Tuning a nanobody against a DUF4926 protein

The target is a DUF4926 domain-containing protein from Eikenella corrodens, and the sequence used here may represent one domain of it. The site lies mostly on beta strands and their adjoining loops, where leucines and valines sit among charged side chains.

Target sequence: MPYQLLAVVELIRDIPEHHLPAGARGVIVDIYGQDKYEVEFVGENGETLALLALNGQTDFKQPGKLGKAS

Starting nanobody: QVQLVESGGGLVQAGGSLRLSCAASGRTFGIAAYAWFRQAPGKEREFVAAVAASGKTHYADSVKGRFTISRDNAKNTVFLQMNSLKPEDTAVYYCAALVVFLLPTSGGGELYWGQGTQVTVSS

Predicted structure:
Amino acid sequence: MPYQLLAVVELIRDIPEHHLPAGARGVIVDIYGQDKYEVEFVGENGETLALLALNGQTDFKQPGKLGKAS
Amino acid sequence: QVQLVESGGGLVQAGGSLRLSCAASGRTFGIAAYAWFRQAPGKEREFVAAVAASGKTHYADSVKGRFTISRDNAKNTVFLQMNSLKPEDTAVYYCAALVVFLLPTSGGGELYWGQGTQVTVSS
Repeated sequence: MPYQLLAVVELIRDIPEHHLPAGARGVIVDIYGQDKYEVEFVGENGETLALLALNGQTDFKQPGKLGKAS
Repeated sequence: QVQLVESGGGLVQAGGSLRLSCAASGRTFGIAAYAWFRQAPGKEREFVAAVAASGKTHYADSVKGRFTISRDNAKNTVFLQMNSLKPEDTAVYYCAALVVFLLPTSGGGELYWGQGTQVTVSS
């Protein structure tokens, strides 16, 4: 599934070296092509926690509905 | 909750420049990106420019080379420098902030919008 810049995504696996669990949300900040994306994870104080090259088929998915609980 | 207040709009002749400012206040933590959008009468709101927390920037093709987005993290302010303005740039310009909480239990992933500032470019 193609993702656009500023799309919100949700990890489907842990990334332990960056202390990011599955379910963590990030934002697409660059598109490399061929399902590769740069994803930024931002902390509660506005700091960049991680800026990672991730694969849109294996590493993340569209999140559930934003701003509304299920 | 984030409040966004735009300023700097006005009337300018074609070829001129304007600098828009947007001040963010309230709960400004968790802002992953700031953006500018614009809406001309009778048209849908369109993307203009964005800047991520990392400092990466992106522009709509129609404004590349003429507009520059920047942010001042110390003041929670984002700017749009608009040069070489054309009549087709006439619109209400909106500042937006994308709030994304790291964990989904807190909500997040919402755009917060300012009230807009009018930019009018006369020929």

Residues are numbered sequentially along each chain, without an antibody numbering scheme. All structures are computed, and every effect on binding is an estimate that no experiment has checked. Each mutant is built from and compared with the template, the best design up to that point.

Lysine in place of Glu110, in the binder's CDR3 loop, is predicted to leave binding about the same. The glutamate rests against target Gly67, while the lysine finds no lasting partner. Tolerance of a reversed charge suggests that this position contributes little.

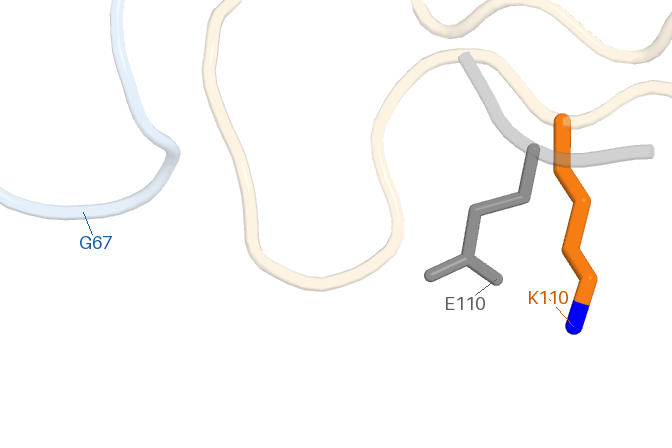
Lysine in place of Glu110 near target Gly67, with the old side chain gray, the new one orange and target residues blue. Dashes in these pictures mark polar contacts in a single prediction; a bond that most other predictions lack is treated as absent in the text.

Leucine in place of Gly108, also in CDR3, makes little difference to predicted binding. The glycine only grazes target Arg25, Leu66 and Gly67, whereas the leucine lies against Arg25. Binder Phe29 and Lys56 each lose a contact, which may offset the gain.

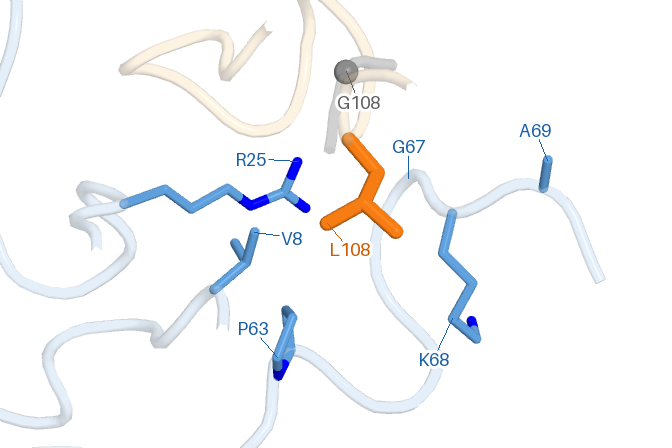
Leucine in place of Gly108, with target Val8, Arg25 and Gly67.

With valine in place of Ala53 in CDR2, predicted binding holds steady. The backbone keeps its hydrogen bond to target Glu40, and the larger side chain reaches target Val42, apparently to little benefit.

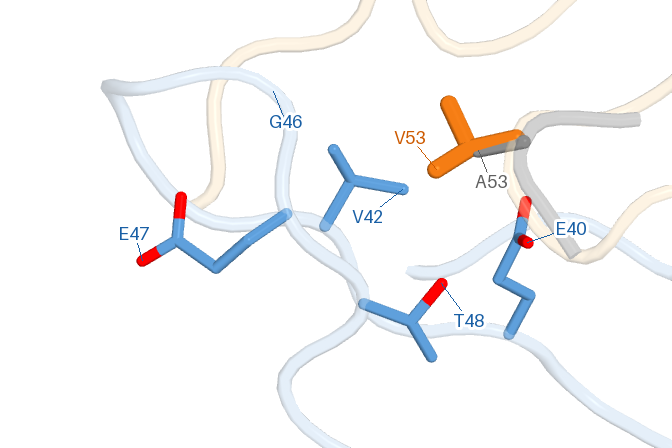
Valine in place of Ala53, with target Glu40, Val42 and Thr48.

Arginine in place of Phe29 in CDR1, together with threonine in place of Glu110, is predicted to be neutral. The phenylalanine leans on target Glu44 and Asn45, but the arginine merely brushes them, despite a charge that could complement the glutamate. Thr110 lets go of target Gly67. Neither original contact seems essential.

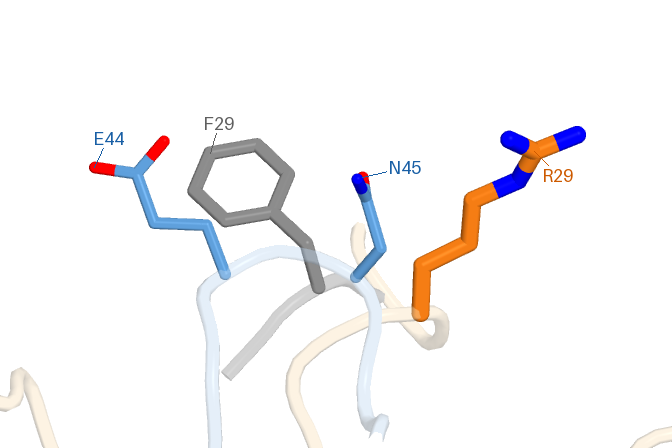
Arginine in place of Phe29, with target Glu44 and Asn45.

Threonine in place of Leu102 and aspartate in place of Gly109, both in CDR3, leave predicted binding much as it was. Like the leucine, Thr102 pairs its backbone with that of target Arg25 and touches target Phe41 and Leu49. It gives up target Ala24 but hydrogen bonds to the backbone of target Arg25 and Val42. Asp109 reaches target Val8 and forms a salt bridge with Arg25, while binder Gly107 loses its bond to that arginine. Gains and losses may cancel.

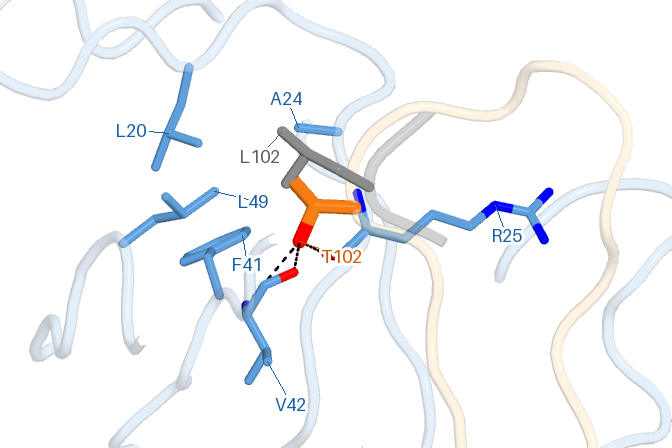
Threonine in place of Leu102, with target Ala24, Arg25, Phe41 and Leu49.

A CDR3 mutant with tyrosine in place of Leu98 and phenylalanine in place of Gly108 is predicted to diminish binding. Leu98 sits against target Val8 and Val27, where an aromatic ring might be too bulky. The mutant cannot be placed reliably on the target, however, so contacts cannot show which substitution is responsible.

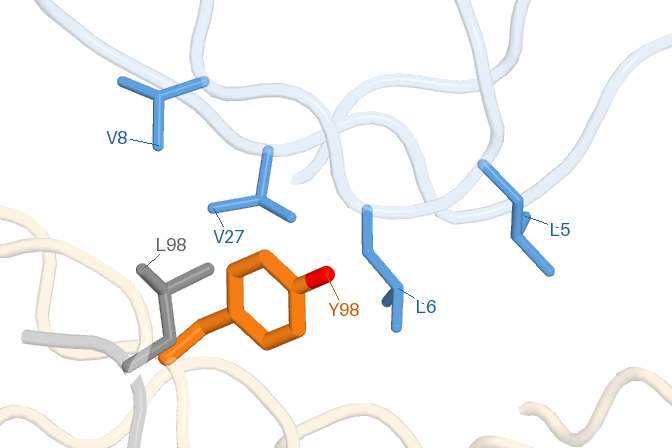
Tyrosine in place of Leu98, with target Leu6, Val8 and Val27.

Methionine in place of Ala52 in CDR2, plus phenylalanine in place of Gly107 in CDR3, has no clear effect on predicted binding. Met52 keeps the alanine's contact with target Val29 and adds target Leu6, while Phe107 meets target Leu66. The backbone hydrogen bonds from binder position 107 to target Arg25 and from binder Ala53 to target Glu40 disappear, perhaps canceling the extra hydrophobic contact.

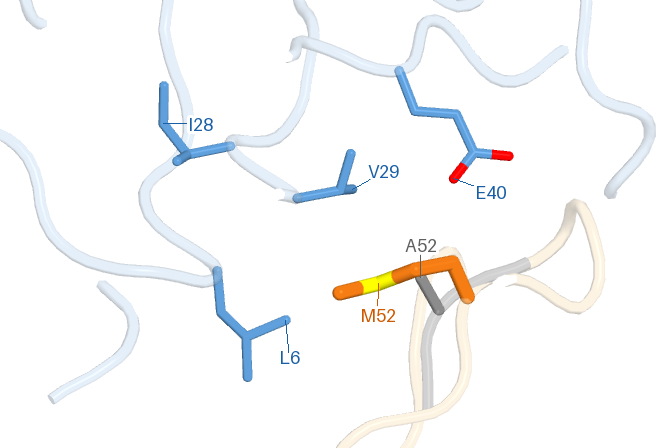
Methionine in place of Ala52, with target Leu6, Val29 and Glu40.

Aspartate in place of Glu110 leaves predicted binding essentially unchanged. The shorter acid loses touch with target Gly67, again suggesting that this contact is dispensable.

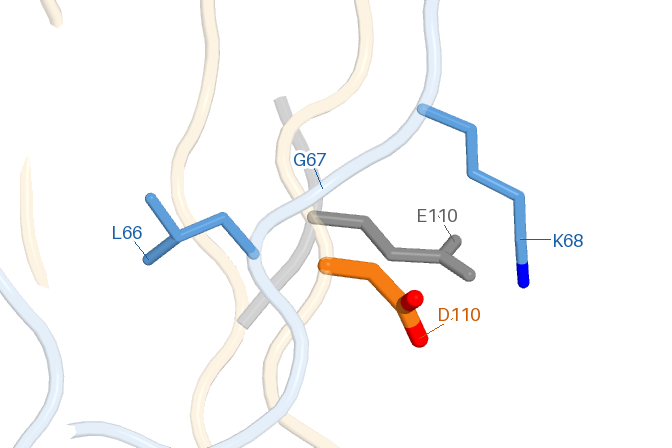
Aspartate in place of Glu110, with target Leu66, Gly67 and Lys68.

Serine in place of Gly109 is predicted to boost binding. The glycine only skims target Val8 and Leu66, whereas the serine settles against Val8. A small side chain may fill a gap and steady the loop, even though binder Phe29 and Lys56 each shed a contact. Aspartate also reached Val8 without a net gain, but it carried a charge and came with another substitution. The Ser109 mutant becomes the template.

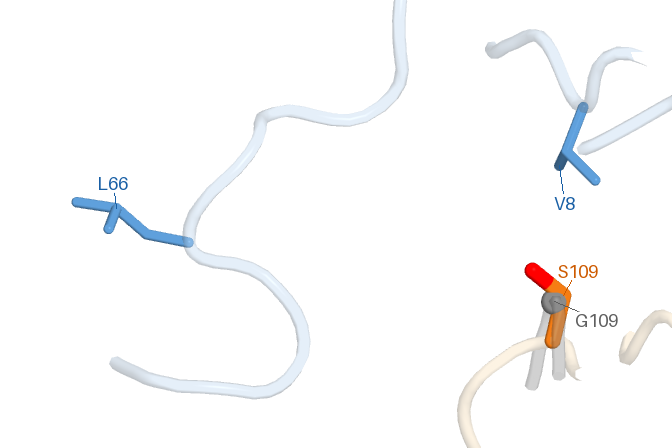
Serine in place of Gly109, with target Val8 and Leu66.

Isoleucine in place of Val100 in CDR3 is predicted to bind about as well as the new template. Both side chains touch target Val8, Arg25 and Val27, so valine probably covers this patch adequately.

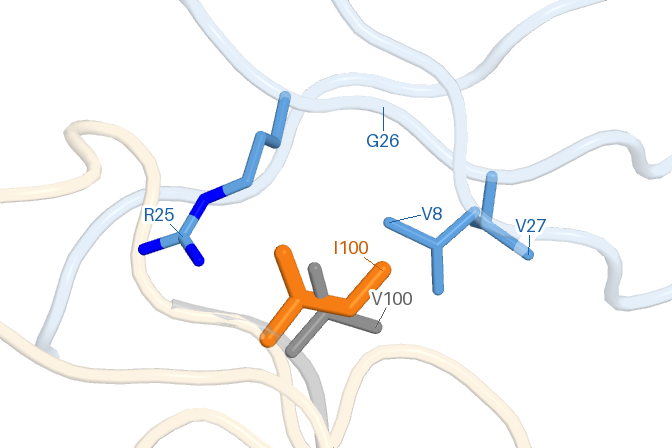
Isoleucine in place of Val100, with target Val8, Arg25 and Val27.

Tryptophan in place of Ala50 and asparagine in place of Ser54, both in CDR2, are predicted to boost binding greatly. The alanine hardly reaches target Leu6 in the template, but the broad indole ring spans target Leu5, Leu6 and Val29, a hydrophobic surface well suited to it. Asn54 drops the serine's bond to target Thr48, keeps the backbone bond to target Glu40, and adds a side-chain hydrogen bond to that glutamate. Binder Lys56 regains contact with target Val29 as binder Ala52 loses it. Either substitution could account for the gain, and both join Ser109 in the template.

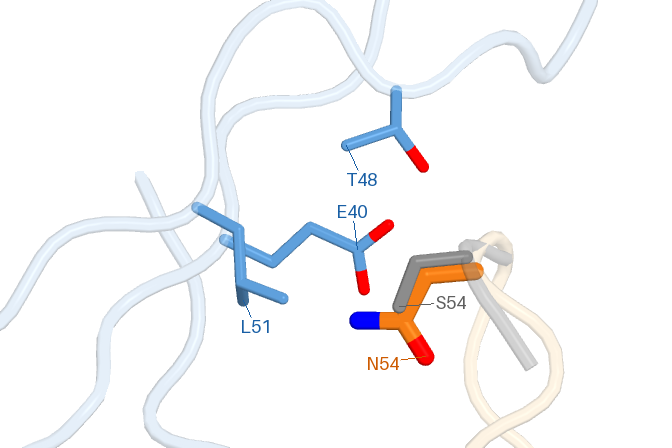
Asparagine in place of Ser54, with target Glu40, Thr48 and Leu51.

Methionine in place of Ile31 in CDR1, combined with tyrosine in place of Leu98, is predicted to diminish binding sharply. Ile31 lies at the fringe, near target Val42, while Leu98 contacts target Val8 and Val27. No dependable model of the complex emerges. Tyrosine's presence in another failed pair makes it the likelier cause, though this is unproven.

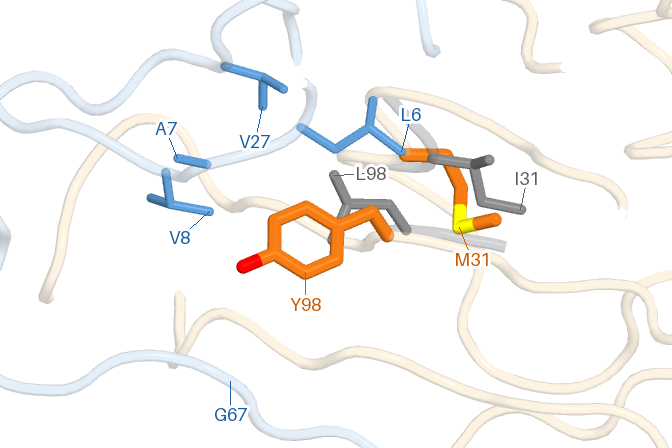
Tyrosine in place of Leu98 and methionine in place of Ile31, with target Leu6, Val8 and Val27.

Isoleucine in place of His58 in CDR2 and methionine in place of Leu102 are also predicted to diminish binding greatly. In the template, His58 touches target Leu5, and Leu102 nestles among target Ala24, Phe41 and Leu49 while pairing with the Arg25 backbone. The mutant's position on the target is too uncertain for contacts to explain the loss or assign it to either substitution.

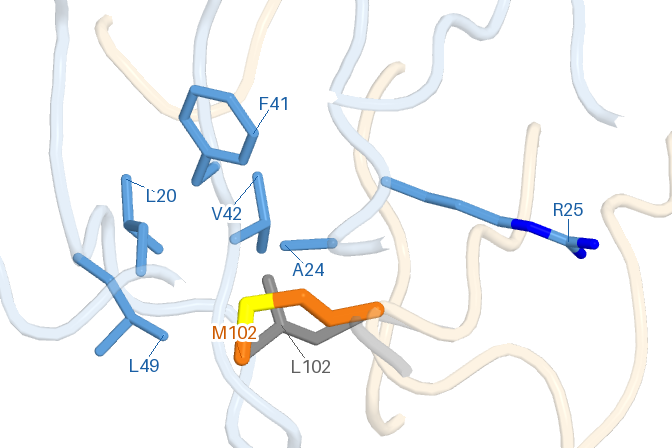
Methionine in place of Leu102, with target Ala24, Arg25, Phe41 and Leu49.

With aspartate in place of Asn54, the prediction is for greatly diminished binding. The backbone still bonds to target Glu40 and now also to target Thr48, but the side-chain bond to Glu40 is gone, and binder Trp50 slips off target Leu5. Aspartate resembles asparagine in shape yet sets a negative charge beside the glutamate. Repulsion is the likely cause, since neutral serine and asparagine are both accommodated.

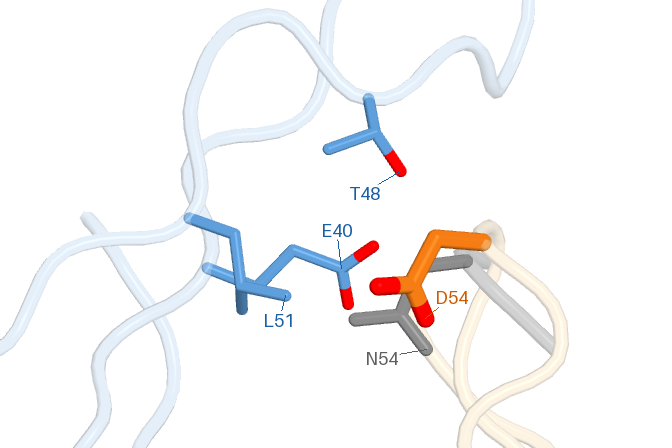
Aspartate in place of Asn54, with target Glu40, Thr48 and Leu51.

Proline in place of Phe101 in CDR3 is predicted to boost binding. The phenylalanine makes only glancing contact with target Arg25, whereas the proline's backbone accepts a hydrogen bond from it. The rigid ring may hold the loop in a shape that favors this bond. Meanwhile, binder Ala32 takes over contact with target Val27 from binder Leu98. Pro101 is carried into the template.

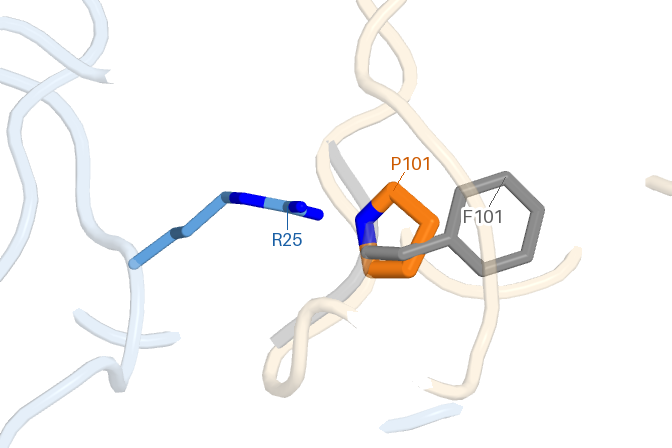
Proline in place of Phe101, with target Arg25.

Tyrosine in place of Leu98, paired with proline in place of Glu110, is predicted to diminish binding severely. Tyr98 lies against target Leu6 instead of Val8, and Pro110 moves onto Val8, where the glutamate had no stable partner. Binder Ala32 and Pro104 gain contacts, but binder Ala33 leaves target Leu6, binder Ala53 leaves target Val42, and binder Asn54 loses its side-chain bond to target Glu40. The pair seems to shift the wider interface, though neither substitution can be blamed alone.

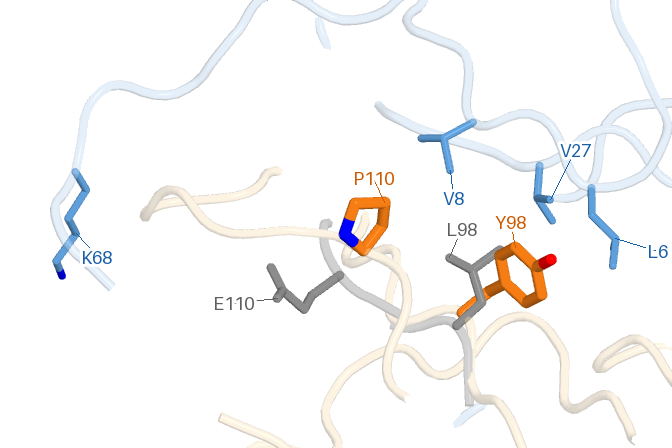
Tyrosine in place of Leu98 and proline in place of Glu110, with target Leu6, Val8 and Val27.

The best design overall carries Trp50, Asn54, Pro101 and Ser109. Its interface is modeled with confidence, and it is predicted to bind far better than the starting nanobody.

Final sequence: QVQLVESGGGLVQAGGSLRLSCAASGRTFGIAAYAWFRQAPGKEREFVAWVAANGKTHYADSVKGRFTISRDNAKNTVFLQMNSLKPEDTAVYYCAALVVPLLPTSGGSELYWGQGTQVTVSS

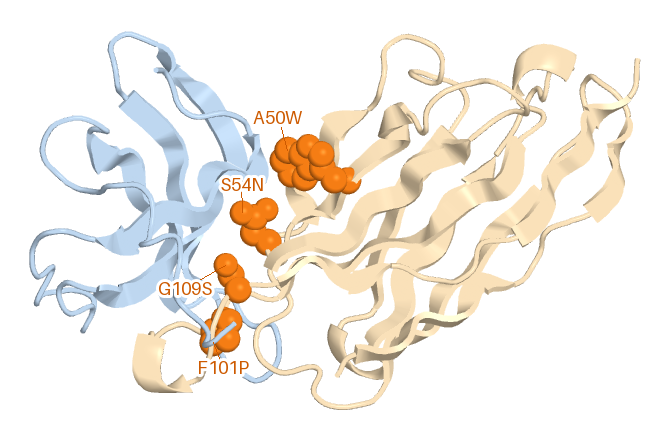
The final complex, with the target pale blue, the binder pale orange and side chains that differ from the start as orange spheres.

The predictions favor a binder that covers the target's hydrophobic strands while satisfying the charged residues beside them. In CDR2, they favor a large aromatic at position 50 over target Leu5, Leu6 and Val29, together with a neutral hydrogen-bond donor at 54 facing target Glu40. Binder Lys56 supplies a salt bridge to target Asp30, and binder His58 flanks target Leu5.

In CDR3, the favored pattern is aliphatic side chains at 98 and 100 and a small serine at 109, all around target Val8. Proline at 101 and the backbone at 102 and 107 engage target Arg25, while binder Leu102 fits against target Phe41 and Leu49. Changes at binder positions 29 and 110 offer little predicted gain. The models argue against an acid at 54, against combining Ile58 with Met102, and against tyrosine at 98, which is never tested alone but accompanies weaker predicted binding in every pairing.